# Substitutions in a minibinder against UPF0125 protein BC443_14295

Target, UPF0125 protein BC443_14295 from Halomonadaceae: MTNVEVAFATPEHQIIVRLSLEPDMSARQAVMLADLPTRHSAWAGFDFATAPLGIFGERLRAPEDYSPLEGERIEVYRPLEIDPKQARRERAASVTSR

Starting minibinder: SEREKKILRLSELFDNLVFLLMMWKSTDDEEEKNEIESEFAEIFKEHKELAKELLGIDYGNLGPKEAVIAFKKTHKEVHQFIKREEKKMQ

Predicted complex (target, then binder):
């Protein structure tokens, strides 16, 4: 297990979530495990699956392929909001392609 | 101890500065960046004195934007120092 932190901040609320990861888990997987949309009501509509990630103030180029080291803090930068109109369009496209 | 209290204070200020850096990096709005930089500069006043005393890092007198950039450059060094010192206290 690798002990890491996931940090996210908006002006209204800031959090550091402490996690234990399997050694092969990526930075992106750690962010998804932190369950940030449930941590503050204003965050429920954010898309953390695509949010830019960083470590030590530097952007990770491939967060899905980077496994964090012991004690590292993954920094979650601004996610896009999940657009209800966009989400309906994507669901409609998926149903059509069935 | 007094040194331990300073390390804990440095850690607290560091976390707040990291949150501000993250929000600063998350926006393209110059007005929002300016507001974040101002808040950063206020917290950075105490942080830089502790960093100088505890790590020997001398930031000098910096404007708000320059303070953010300088903190970013030393982020890893300060973070690793804090982690090492906190483990000694456990």
């Amino acid at each position: 297990m690798t002990n890491v932190e996931v940090a996210f901040a908006t002006p209204e609320h800031q959090i550091i979530v402490r996690l234990s990861l399997e050694p092969d888990m990526s930075a992106r997987q750690a962010v998804m495990l932190a369950d940030l949309p449930t941590r503050h009501s204003a965050w429920a509509g954010f898309d953390f699956a695509t949010a830019p990630l960083g470590i030590f103030g530097e952007r990770l180029r491939a967060p899905e392929d980077y496994s964090p080291l012991e004690g590292e803090r993954i920094e979650v930068y601004r996610p896009l909001e999940i657009d209800p109109k966009q989400a309906r369009r994507e669901r409609a496209a998926s149903v059509t392609s069935r | 101890s007094e040194r331990e209290k300073k390390i804990l204070r440095l850690s607290e200020l560091f976390d707040n500065l990291v949150f501000l850096l993250m929000m600063w990096k998350s926006t393209d709005d110059e007005e929002e960046k300016n507001e974040i930089e101002s808040e950063f500069a206020e917290i950075f006043k105490e942080h830089k004195e502790l960093a100088k005393e505890l790590l020997g890092i001398d930031y000098g007198n910096l404007g708000p934007k320059e303070a953010v950039i300088a903190f970013k450059k030393t982020h890893k060094e300060v973070h690793q120092f804090i982690k090492r010192e906190e483990k000694k206290m456990q």

Every structure here, like every gain, loss or tie, was computed rather than measured.

## Valine 18 to glutamate, methionine 23 to histidine

The starting binder was the first template, the best design so far. On its first helix, Val18 grazed target Arg73 and Glu75, while Met23 lay against target Ala9, Thr10 and Pro11. Replacing both was computed to be neutral, and neither substitution was kept. Glu18 formed a salt bridge with Arg73, perhaps offset by repulsion from Glu75 and by His23 losing Pro11.

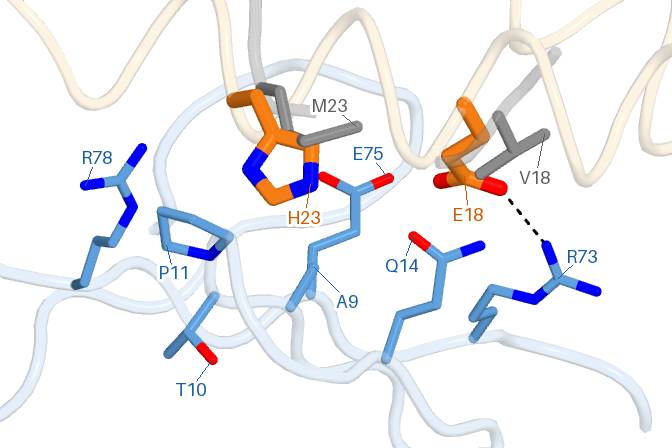
Valine 18 to glutamate and methionine 23 to histidine (old side chains gray, new orange), with target residues including Pro11, Arg73 and Glu75 in blue. These views use one predicted model apiece and draw its polar contacts as dashes; a bond that most other predictions lack is treated as absent in the text.

## Methionine 22 to asparagine, histidine 75 to tryptophan

Binder Met22 nestled among target Ala7, Phe8, Glu75 and Tyr77. His75, on the third helix, touched target Phe56 and hydrogen-bonded to the Gly57 backbone. The design with both replaced underperformed badly in silico and could not be placed reliably. Lost nonpolar packing or tryptophan's bulk could have been responsible.

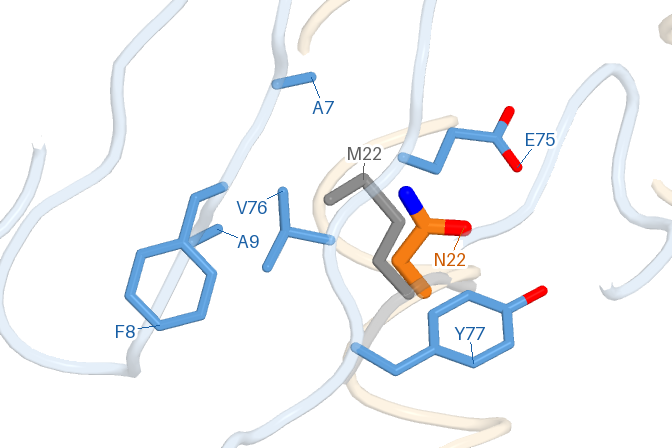
Methionine 22 to asparagine, with target Ala7, Phe8, Glu75 and Tyr77.

## Methionine 22 to leucine, lysine 25 to isoleucine

Met22, in that same site, was changed along with binder Lys25, which touched target Gly57 and Tyr77 and hydrogen-bonded to the Gly57 backbone. The pair outperformed the template in silico and was carried forward. Leu22 and Ile25 kept their predecessors' packing partners, without the hydrogen bond. Binder Lys72 now also touched Gly57, and binder His79 hydrogen-bonded to the backbone of target Gly71. Branched, less flexible hydrocarbons may suit this surface, though neither substitution can be credited alone.

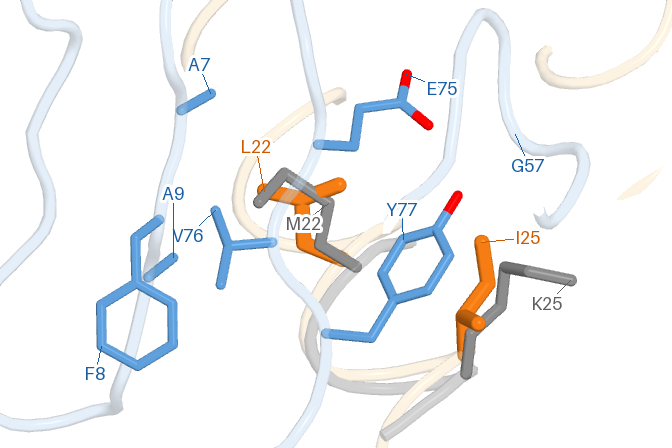
Methionine 22 to leucine and lysine 25 to isoleucine, with target Ala7, Phe8, Gly57 and Tyr77.

## Phenylalanine 19 to leucine

On the first helix, binder Phe19 spanned target strand residues Ala9, Gln14, Ile15 and Ile16. Leucine here was computed to be unfavorable. It lost Ile15, probably because it covers less surface than the ring.

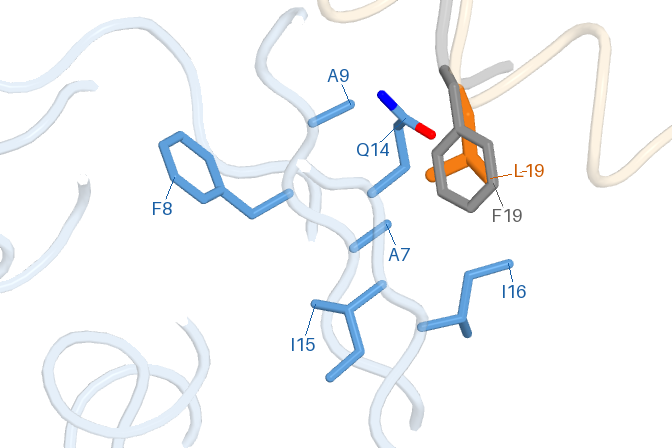
Phenylalanine 19 to leucine, with target Ala9, Gln14, Ile15 and Ile16.

## Lysine 83 to leucine

Lys83, on the binder's third helix, formed a salt bridge with target Glu5, close to target Arg18 and Arg73. Substituting leucine was expected to hurt. Leu83 only brushed target Gly71, and binder His79 lost its hydrogen bond there. The salt bridge apparently outweighed any repulsion from the arginines.

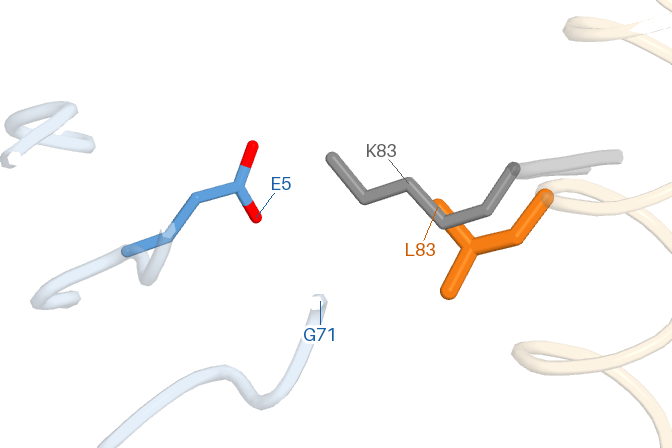
Lysine 83 to leucine, with target Glu5 and Gly71.

## Aspartate 15 to phenylalanine, serine 26 to leucine

Binder Asp15 touched target Ile16 and formed a salt bridge with target Arg73. Further along the first helix, Ser26 rested against target Arg78 and hydrogen-bonded to its backbone. Making both hydrophobic was computed to be highly unfavorable. No dependable pose emerged, possibly because neither larger side chain could replace those polar interactions.

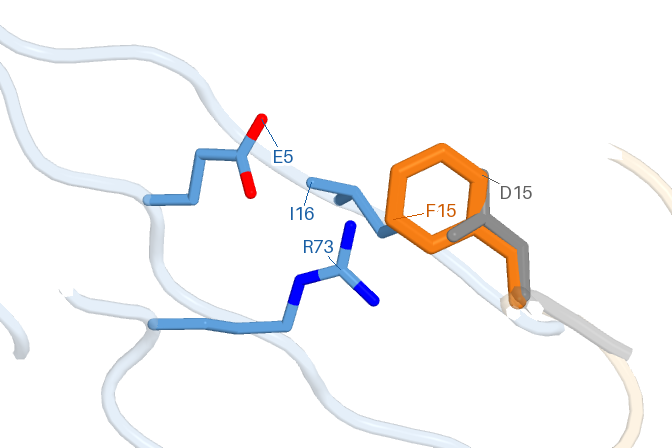
Aspartate 15 to phenylalanine, laid onto the template's pose, with target Ile16 and Arg73.

## Aspartate 28 to asparagine

Asp28, in a binder loop, had no consistent target contact. Asparagine made no appreciable difference in silico and was not retained. It only skimmed target Arg78, suggesting a peripheral position.

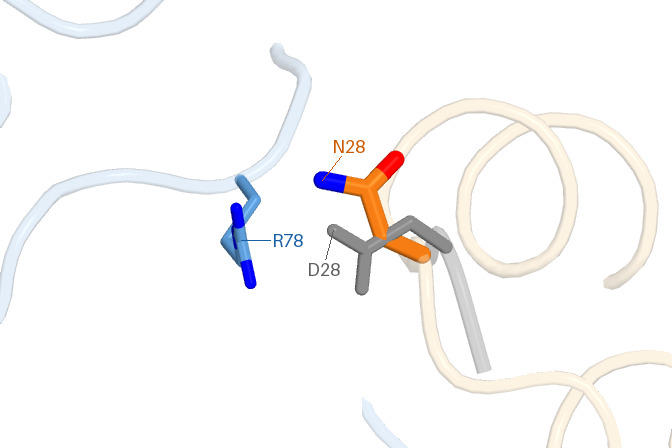
Aspartate 28 to asparagine, with target Arg78.

## Aspartate 15 to tryptophan, serine 26 to glutamate

Binder Asp15 and Ser26, partners of target Arg73 and Arg78 respectively, gave way to a large ring and an acid. The design heavily underperformed in silico, and its placement was uncertain. Glutamate might have complemented Arg78, but crowding or the loss of Asp15's salt bridge may have dominated.

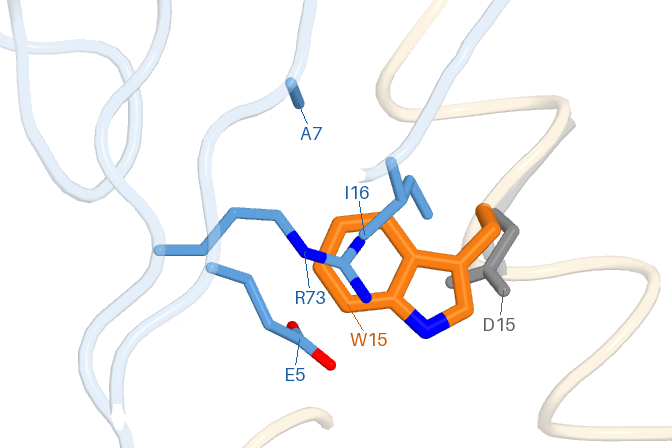
Aspartate 15 to tryptophan, laid onto the template's pose, with target Ile16 and Arg73.

## Phenylalanine 19 to asparagine

A small amide replaced the binder ring that covered target Ala9 and Gln14 through Ile16. This was expected to hurt severely. Asn19 reached neither Ile15 nor Ile16, consistent with those residues favoring a large nonpolar partner.

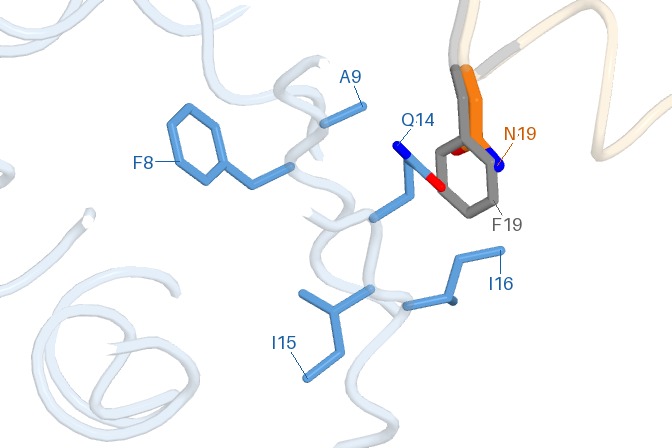
Phenylalanine 19 to asparagine, with target Ala9, Gln14, Ile15 and Ile16.

## Leucine 22 to isoleucine, glutamate 86 to leucine

Binder Leu22 contacted target Ala7, Phe8, Glu75 and Tyr77, whereas Glu86, on the third helix, had no lasting target partner. The substituted design came out about level in silico, so the template stayed. Ile22 lost Phe8, binder His79 lost its hydrogen bond, and Leu86 remained unengaged. The surviving nonpolar packing seemingly sufficed.

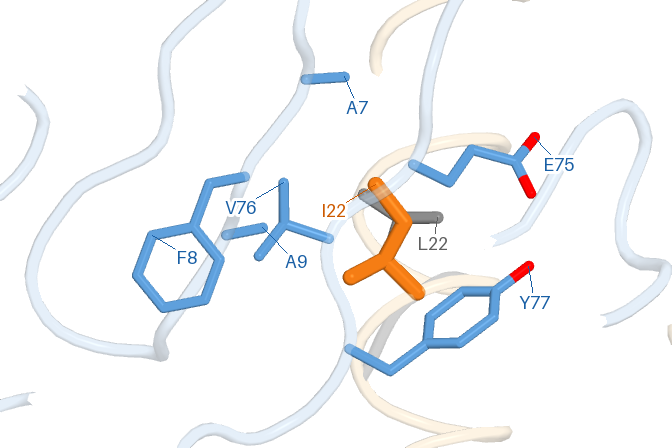
Leucine 22 to isoleucine, with target Ala7, Phe8, Glu75 and Tyr77.

## Histidine 75 to methionine

In the template, His75 leaned on target Phe56. Methionine was computed to be favorable, and this design became the template. Met75 touched the same residue, so the contacts alone did not explain the gain. A flexible, nonpolar side chain may fit the ring better.

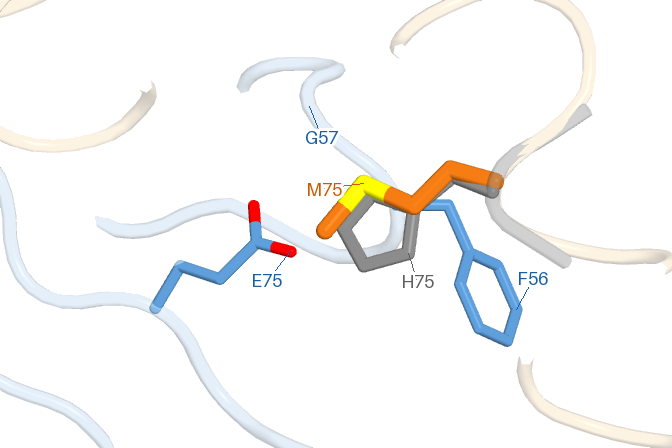
Histidine 75 to methionine, with target Phe56, Gly57 and Glu75.

## Phenylalanine 19 to leucine, methionine 23 to alanine

Binder Phe19 and Met23 together covered target Ala9 through Pro11 and Gln14 through Ile16. Shrinking both was strongly unfavorable in silico. Leu19 again missed Ile15, Ala23 hardly reached the target, and binder Leu22 and Ile25 lost target Phe8 and Gly57 respectively. The penalty exceeded that of Leu19 alone on the previous template, suggesting that Met23's reach mattered.

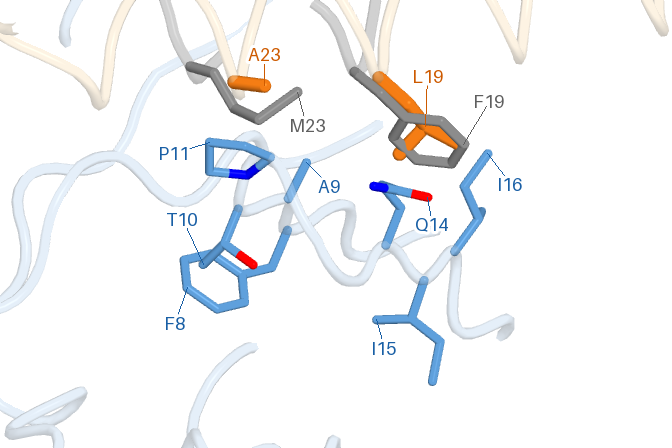
Phenylalanine 19 to leucine and methionine 23 to alanine, with target Ala9, Thr10, Pro11 and Ile15.

## Leucine 22 to asparagine, serine 26 to leucine

Binder Leu22, beside target Ala7 and Phe8, became polar, while Ser26, bonded to target Arg78, became nonpolar. The combination was expected to hurt greatly. In a shifted pose, Asn22 hydrogen-bonded to target Glu75, both new residues touched target Tyr77, and binder Phe19 left target Gln14 and Ile15 for Arg88 and Arg91. One or both original residues probably held the helix in register.

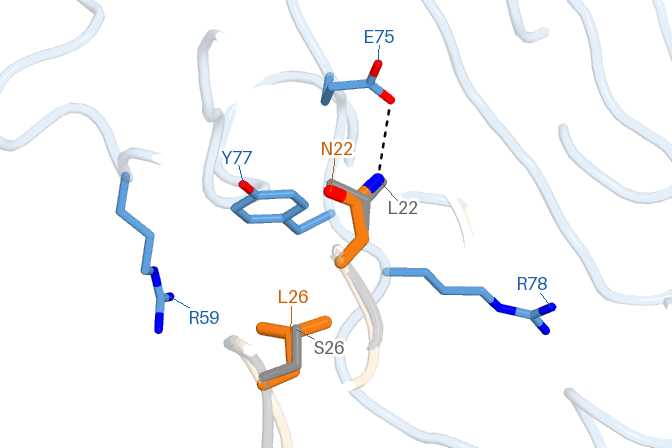
Leucine 22 to asparagine and serine 26 to leucine, with the template laid onto the new pose near target Glu75, Tyr77 and Arg78.

## Phenylalanine 19 to isoleucine, methionine 75 to isoleucine

Isoleucine replaced both binder Phe19, on the target's strands, and Met75, on target Phe56. This design underperformed in silico. Ile75 kept Phe56, but Ile19 lost target Ile15 and Ile16, and binder Ile25 lost target Gly57. Reduced strand coverage was a plausible cause, though not an isolated one.

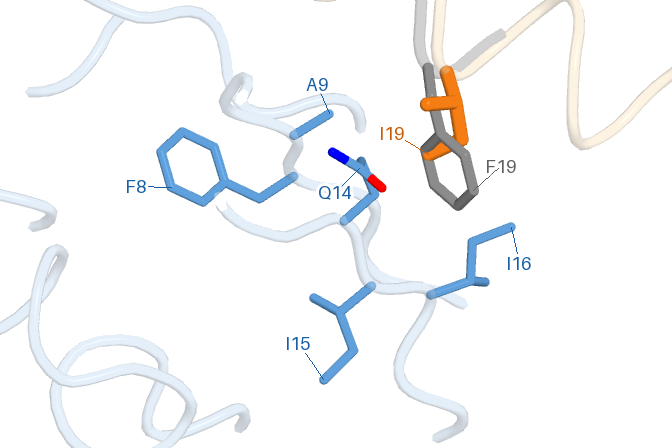
Phenylalanine 19 to isoleucine, with target Ala9, Gln14, Ile15 and Ile16.

## Methionine 23 to tyrosine, methionine 75 to glutamate

Binder Met23 lay along target Ala9 through Pro11, and Met75 against target Phe56. Their replacement was computed to be very unfavorable. Tyr23 added hydrogen bonds to target Thr10 and Gln14, and the new glutamate bonded to target Gly57. However, that glutamate sat near the target's own Glu75, and repulsion may have outweighed these additions.

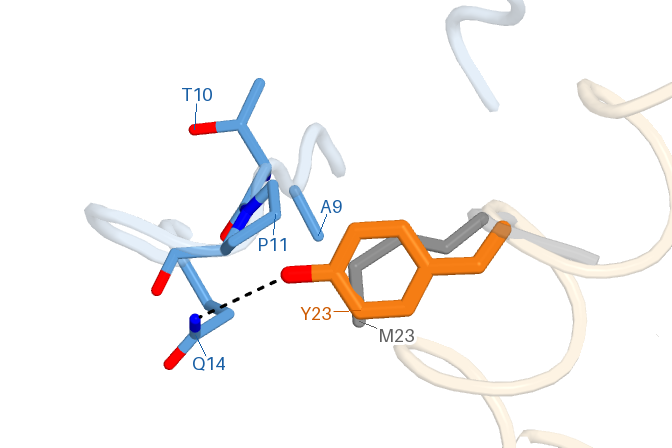
Methionine 23 to tyrosine, with target Ala9, Thr10, Pro11 and Gln14.

## Isoleucine 25 to leucine

Binder Ile25 rested on target Gly57 and Tyr77. Leucine was predicted to be equivalent and was not adopted. It kept the same partners, so the branch position seemed unimportant.

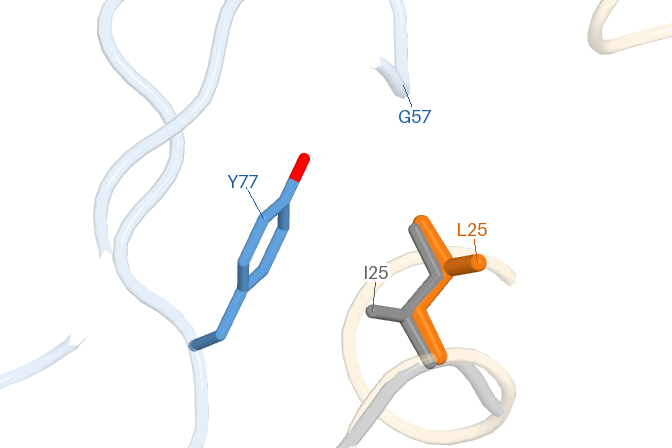
Isoleucine 25 to leucine, with target Gly57 and Tyr77.

## Phenylalanine 14 to tryptophan, methionine 23 to tyrosine

On the first helix, Phe14 just reached target Arg73, and Met23 covered target Ala9 through Pro11. With both enlarged, the design underperformed by a wide margin in silico. The pose moved: Trp14 met target Phe56 and Arg73, while Tyr23 lost Pro11 and gained target Arg78 and Arg88. The added bulk may have displaced the binder.

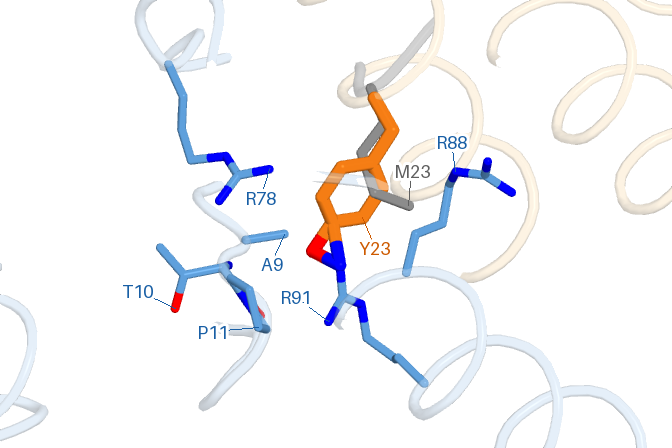
Methionine 23 to tyrosine, with the template laid onto the new pose near target Thr10, Pro11, Arg78 and Arg88.

## Phenylalanine 19 to threonine, histidine 79 to glutamate

Binder Phe19 covered the target's strands, while His79, on the third helix, touched target Phe56 and Arg73 and bonded to Gly71. Substituting both was expected to hurt substantially. Thr19 lost target Ile15 and Ile16, and Glu79 kept Phe56 alone while lying near target Glu5. Lost packing and charge repulsion may both have contributed.

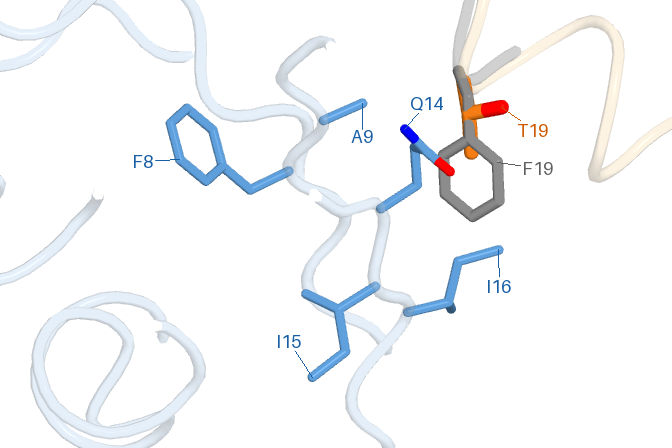
Phenylalanine 19 to threonine, with target Ala9, Gln14, Ile15 and Ile16.

## The final design and the target's preferences

The best design combined methionine 22 to leucine, lysine 25 to isoleucine and histidine 75 to methionine, and far outperformed the start in silico.

Final sequence: SEREKKILRLSELFDNLVFLLLMWISTDDEEEKNEIESEFAEIFKEHKELAKELLGIDYGNLGPKEAVIAFKKTMKEVHQFIKREEKKMQ

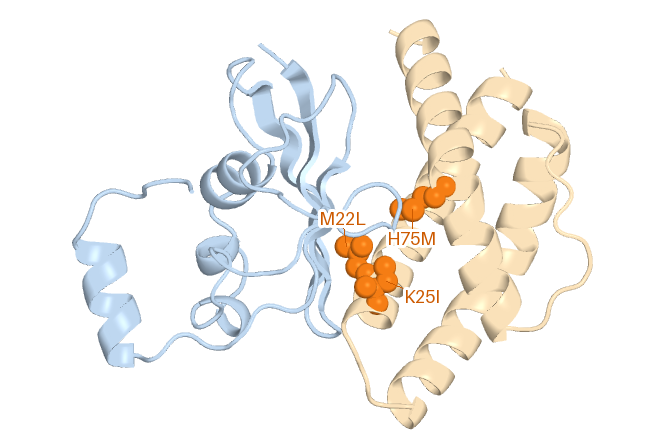
The final complex, target pale blue and binder pale orange, with side chains that differ from the start as orange spheres.

The predictions favored a nonpolar binder face: Phe19's ring across the target's strands, Met23 reaching target Pro11, leucine or isoleucine at 22 and 25 around target Tyr77, and Met75 on target Phe56. Around it, they favored keeping Lys83 paired with target Glu5. Asp15 opposite target Arg73, a small Ser26 beside target Arg78 and His79 near target Gly71 also appeared worth keeping, though these were changed only in paired substitutions.

The predictions disfavored smaller side chains at binder position 19. With the same caution about pairs, they argued against asparagine at 22, alanine or tyrosine at 23, bulk at 15 and 26, and acids at 75 or 79, where the target presents glutamates of its own.